User: What chemical problem does this site on a YdhG-like domain-containing protein from Micromonospora pose for a nanobody?

Target: MSIDDYLAGLAGPLREIGEKLTPIIAATLPGATGAMWHGHPVWSLGDRPGQRPVCLVKAYGSYVTFGLWRGQEITDPSGRLIPGARAMAAVKLRDVADIDPALFSDWLHAAAHLEEA

Starting nanobody: DVQLVESGGGLVHPGGSLRLSCAASGRTSSIYIVGWFRQAPGKDREFVAAIAWRSGLAYYADSVQGRFTISRDNDKNSVYLQMNSLKPEDTAVYYCAAIGPRGLFASPSSYTYWGRGTQVTVSS

The predicted pose of the binder on its target:
Amino acid sequence: MSIDDYLAGLAGPLREIGEKLTPIIAATLPGATGAMWHGHPVWSLGDRPGQRPVCLVKAYGSYVTFGLWRGQEITDPSGRLIPGARAMAAVKLRDVADIDPALFSDWLHAAAHLEEA
Amino acid sequence: DVQLVESGGGLVHPGGSLRLSCAASGRTSSIYIVGWFRQAPGKDREFVAAIAWRSGLAYYADSVQGRFTISRDNDKNSVYLQMNSLKPEDTAVYYCAAIGPRGLFASPSSYTYWGRGTQVTVSS
Repeated sequence: MSIDDYLAGLAGPLREIGEKLTPIIAATLPGATGAMWHGHPVWSLGDRPGQRPVCLVKAYGSYVTFGLWRGQEITDPSGRLIPGARAMAAVKLRDVADIDPALFSDWLHAAAHLEEA
Repeated sequence: DVQLVESGGGLVHPGGSLRLSCAASGRTSSIYIVGWFRQAPGKDREFVAAIAWRSGLAYYADSVQGRFTISRDNDKNSVYLQMNSLKPEDTAVYYCAAIGPRGLFASPSSYTYWGRGTQVTVSS
């Protein structure tokens, strides 16, 4: 199953969110590979899916989660990233209007910059 | 190895305007956010405004929202603070500062690079 297949299987509103997110991720993380991992899209910097993962997209019943593995470590002036387990933080997206391309690109760039130690 | 130089401070009457500039040089690729802070005599440095270096998204302290505008010109590696409707309580030394991708954008202790400051005095 590809990421495109995953998105095509989502209910219309959730599919729109996923389809708006994936170009932002791809443009911001040209060195990352997007692949299905554990049943949802993951973008990773390592040689295999899930190796050095940066971000994920996962649909639930009424929202899409956009998550960052090191989201608690990055500067987030918007306050929209909600801490999760370990160093993760995420945002729940219920409508395409919840996507701020400039803000999300800043988050992704910061996350990738952390990996350039 | 990022250098920040402020300019544009001065004396103005209440209700007046000033435009501060912050020129960045050196390893500017390490900059994630540029912020303005201010310090009045006997007080701690306080957050004024910040701008994301790449996107230009701007963030403001409540006390200056609607009066101050932060902007950037990345061709000139510069950040600007347009200060309108100035009040005597805006009197302070204003500092430009820069932070990488981690830390709290409104906390002075998170900022790695600092300018020397420029005095703003609002007085009758």

Expert: It mixes charged, polar and greasy surface. A target loop presents E73, T75 and P77, beside a helix carrying D106, A110 and L114, so a binder must cover nonpolar patches without stranding polar groups. All structures and binding outcomes here are computed, not measured. Numbering runs sequentially along each chain, not by an antibody scheme.

User: In the binder's CDR2, A52 grazes target D106 and S55 hydrogen-bonds to it. Should I expect A52T with S55T to change binding?

Expert: Yes, for the better, by prediction. Both threonines hydrogen-bond to and pack against D106, and T55 also touches target A102. An extra hydroxyl around the carboxylate may help, though neither substitution is isolated. This mutant becomes the parent sequence.

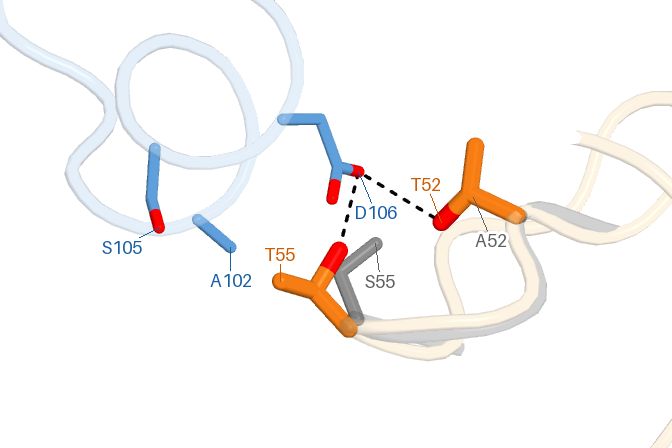
A52T and S55T near target A102, S105 and D106, with old side chains gray, new ones orange and target residues blue. Throughout, dashed lines are the polar contacts of just the one model drawn; the text goes by what most predictions agree on, which may be fewer bonds.

User: Binder Y32 lies against target T75, D106 and A110, bonding to T75's backbone; binder F105 rests on P77. Does Y32K with F105L reduce affinity?

Expert: Yes, predicted affinity falls sharply. No reliable bound arrangement emerges, so new contacts are unknown. Losing two aromatic rings may cost too much packing.

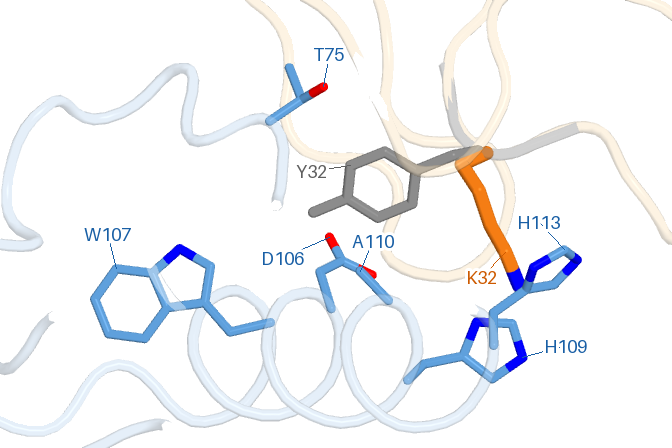
Y32K overlaid on the parent's pose, near target T75, D106 and A110.

User: Binder I33 touches target T75 and P77, and binder T52 bonds to D106. Would I33V with T52S tighten or loosen the grip?

Expert: Loosen it greatly, the prediction says, leaving no dependable pose. Each side chain loses a methyl group, which might undo a close fit at either spot.

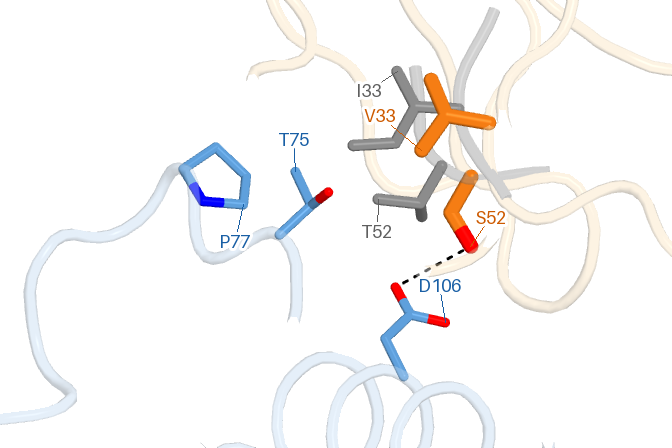
I33V and T52S near target T75, P77 and D106.

User: I99, in the binder's CDR3, has no steady target contact. Does I99K give the target a stronger partner?

Expert: Yes, a stronger predicted partner. K99 hydrogen-bonds to target T75, although binder I33 loses touch with P77. Lysine's long, amine-tipped chain probably supplies a bond that isoleucine cannot. The parent sequence now includes K99.

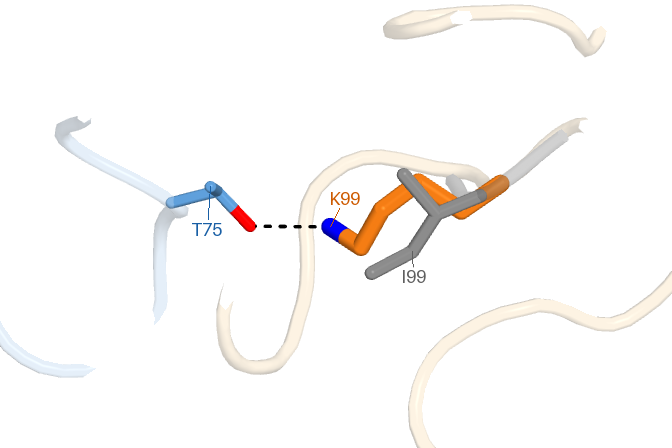
I99K near target T75.

User: Binder S30 only brushes target H113, and F105 still rests on P77. Does the S30D, F105L mutant lose or gain affinity?

Expert: It gains predicted affinity, and both substitutions carry forward. D30 and L105 keep much the same contacts; binder Y32 gains target I74, while binder R102 loses a backbone bond to T75. That does not clearly explain the gain. Since leucine is tolerated here, Y32K looks the likelier cause of the earlier loss.

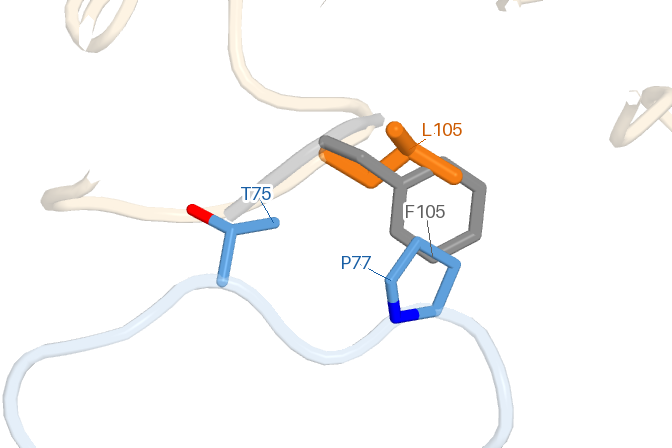
F105L near target T75 and P77.

User: Binder Y32 now touches target I74, T75, D106 and A110; binder L57 touches target A102 and L103. What would you expect from Y32R with L57Y?

Expert: Expect much weaker binding, with no trustworthy pose. As with lysine, a flexible cation may replace the ring at 32 poorly, though a bulkier residue at 57 could also be responsible.

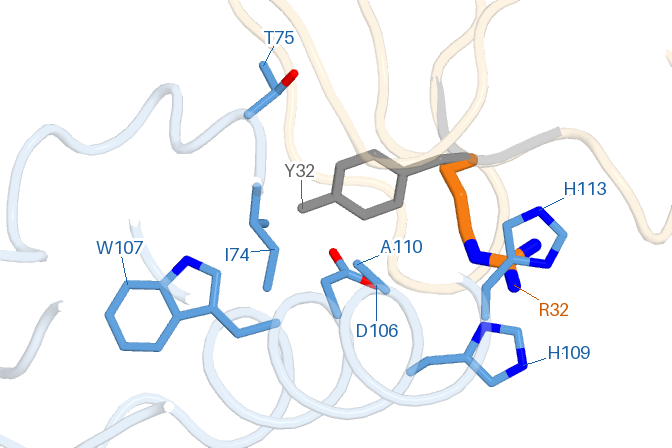
Y32R overlaid on the parent's pose, near target I74, T75, D106 and A110.

User: Binder R102 forms a salt bridge with target E73 and lies on L114, close to the like-charged R70. Should I expect R102W to leave binding intact?

Expert: No, predicted binding becomes far worse. W102 touches E73 and L114, but the salt bridge is gone, and binder Y32 loses I74. Pairing with E73 apparently outweighs any repulsion from R70.

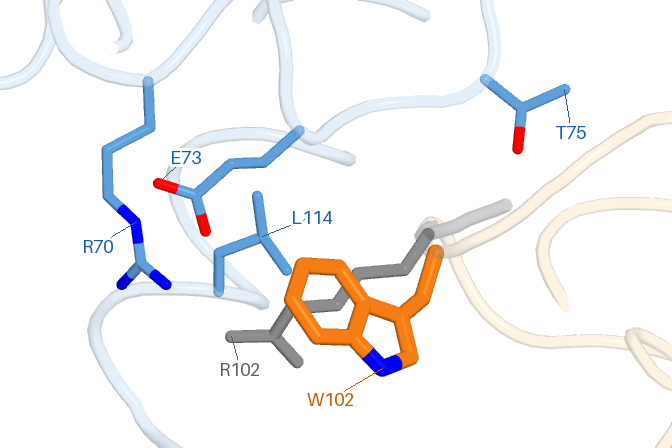
R102W near target R70, E73, T75 and L114.

User: Binder T55 contacts target A102 and D106. Binder P101 bonds through its backbone to T75 and covers A110, H113 and L114. Does T55Y with P101N reduce affinity?

Expert: Yes, by a wide predicted margin. Y55 lies against S105 and D106 without the hydrogen bond. N101 adds bonds to the backbone of A110 and H113 but leaves L114, and binder Y32 shifts from the loop toward the helix. New polar bonds seemingly cannot repay those losses.

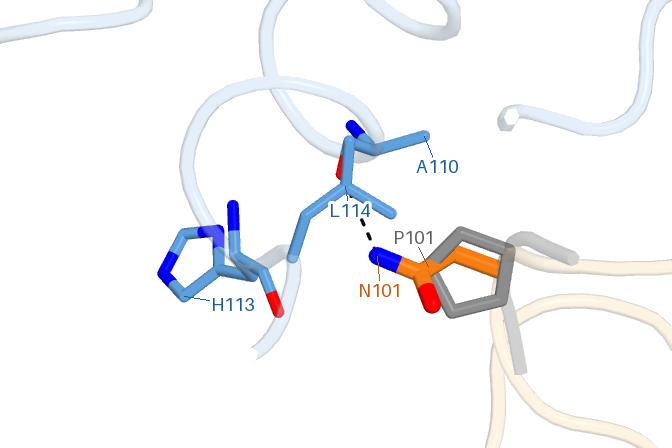
P101N near target A110, H113 and L114.

User: With binder T55 bonded to target D106 and binder R102 paired with E73, would T55S with R102Y tighten or loosen the grip?

Expert: Loosen it considerably, in the model. S55 still bonds to D106 and adds backbone bonds, while Y102 merely touches E73, losing the salt bridge and L114. The tryptophan result suggests the missing charge matters, but serine may contribute.

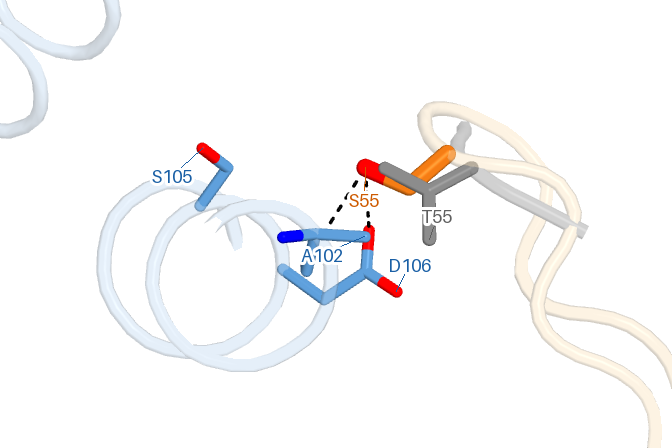
T55S near target A102, S105 and D106.

User: Binder Y32 spans the target's loop and helix, and binder R54 leans on H109. Does Y32W with R54Q make a stronger partner?

Expert: No, a weaker one is predicted. Q54 still touches H109. W32 contacts D106, H109 and A110 but loses I74 and T75, so the larger ring may bridge loop and helix less well.

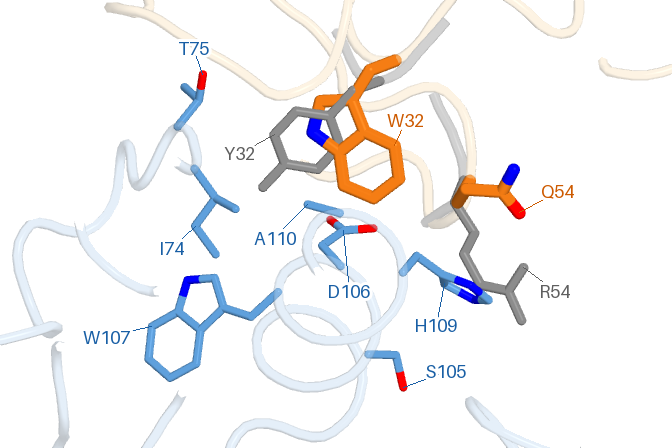
Y32W and R54Q near target I74, T75, D106, H109 and A110.

User: Binder G103 hydrogen-bonds through its backbone to target T75. Does the G103A mutant lose or gain affinity?

Expert: It loses a great deal of predicted affinity. The bond survives, binder R102 regains its own to T75, and Y32 loses I74. Contacts explain little here; perhaps CDR3 needs a backbone shape that glycine adopts most easily.

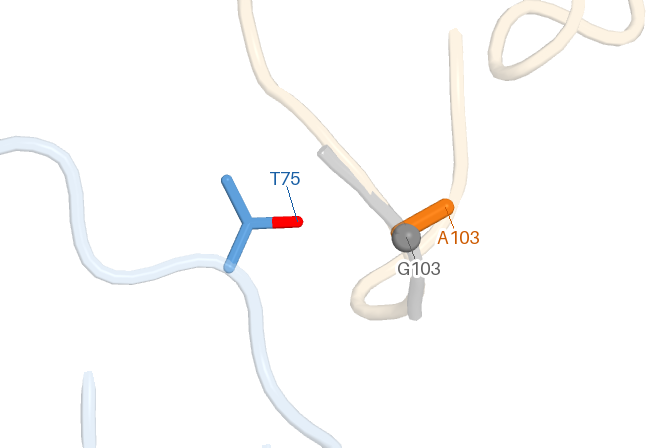
G103A near target T75.

User: Binder Y59 rests on target P77. What would you expect from Y59A together with G103R, at that same glycine?

Expert: Expect far weaker binding. A59 hardly reaches P77. R103 keeps the T75 bond and adds a backbone bond to E73; binder R54 gains bonds to S105 and D106, while Y32 loses I74 and D106. Uncovering P77 and replacing glycine are both plausible costs.

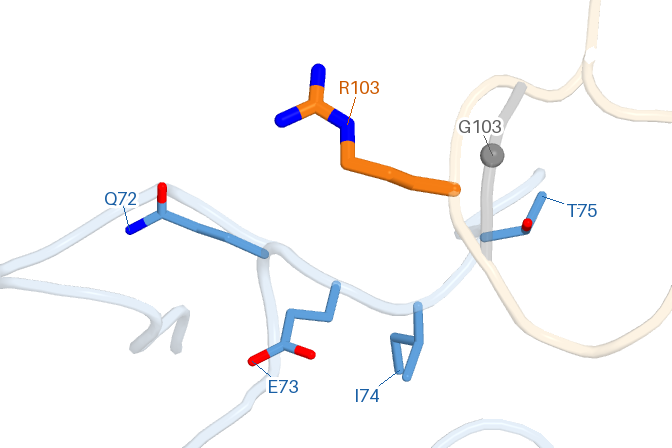
G103R near target Q72, E73, I74 and T75.

User: Binder K99 bonds to target T75, and binder R102 pairs with E73. Should I expect K99L with R102K to change binding?

Expert: Yes, for the worse, as computed. K102 keeps the salt bridge and L114 contact, but L99 only skims T75, and binder Y32 loses I74. Retaining the charge may explain why the drop is milder than with aromatics at 102; the lost bond at 99 could explain the drop itself.

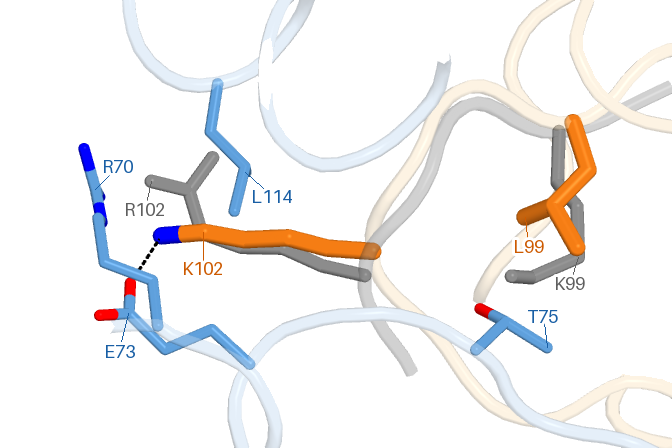
K99L and R102K near target R70, E73, T75 and L114.

User: Binder T55 and K99 hydrogen-bond to target D106 and T75, respectively. Does T55F with K99Q reduce affinity?

Expert: Yes, steeply in the prediction, and no credible pose remains. Phenylalanine, like tyrosine, may be too bulky beside D106, and glutamine may not reproduce lysine's bond. The parent sequence stays.

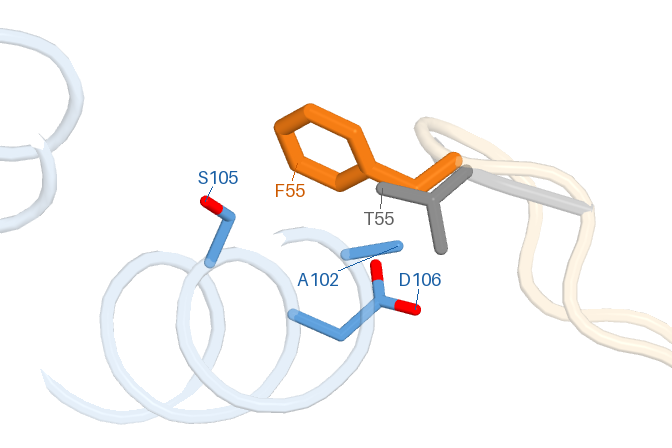
T55F near target A102, S105 and D106.

User: Binder I33 touches target T75, while binder P101 bonds to T75 and covers A110, H113 and L114. Would I33F with P101V tighten or loosen the grip?

Expert: Tighten it, by prediction, so both are kept. F33 reaches P77 as well as T75. V101 keeps the backbone bonds and nestles against I74, A110 and L114, while binder Y32 moves its hydrogen bond from T75 to D106's backbone. Fuller nonpolar packing probably helps, through either substitution or both.

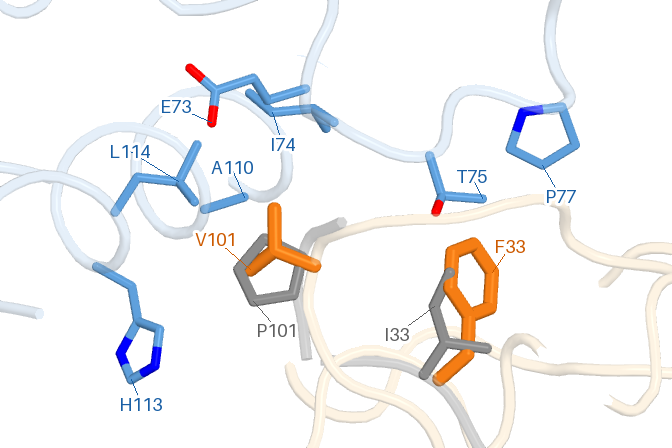
I33F and P101V near target I74, T75, P77, A110 and L114.

User: Which design is best overall, and what does this target want?

Expert: That last mutant, which has a confidently modelled interface and is predicted to bind far better than the start.

Final nanobody: DVQLVESGGGLVHPGGSLRLSCAASGRTSDIYFVGWFRQAPGKDREFVAAITWRTGLAYYADSVQGRFTISRDNDKNSVYLQMNSLKPEDTAVYYCAAKGVRGLLASPSSYTYWGRGTQVTVSS

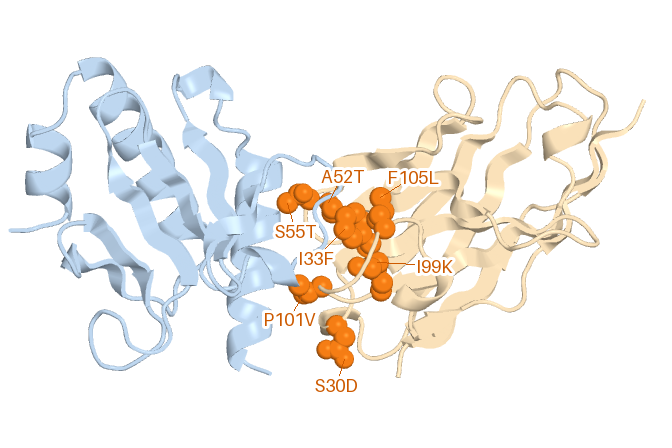
The final complex, with the target pale blue, the binder pale orange and side chains that differ from the start as orange spheres.

The predictions favor small hydroxyl-bearing residues, here threonines, at binder positions 52 and 55 around target D106. At the target loop, they favor lysine at 99 for T75, a cation at 102 for E73, and glycine at 103, with CDR3's backbone also bonding to T75. For packing, they favor binder Y32 between loop and helix, a compact nonpolar residue at 101 against A110 and L114, and F33, Y59 and L105 around P77.

They argue against aromatics at 102 and any side chain at 103. Cations at 32 and large rings at 55 also look unfavorable, although those appear only alongside other substitutions.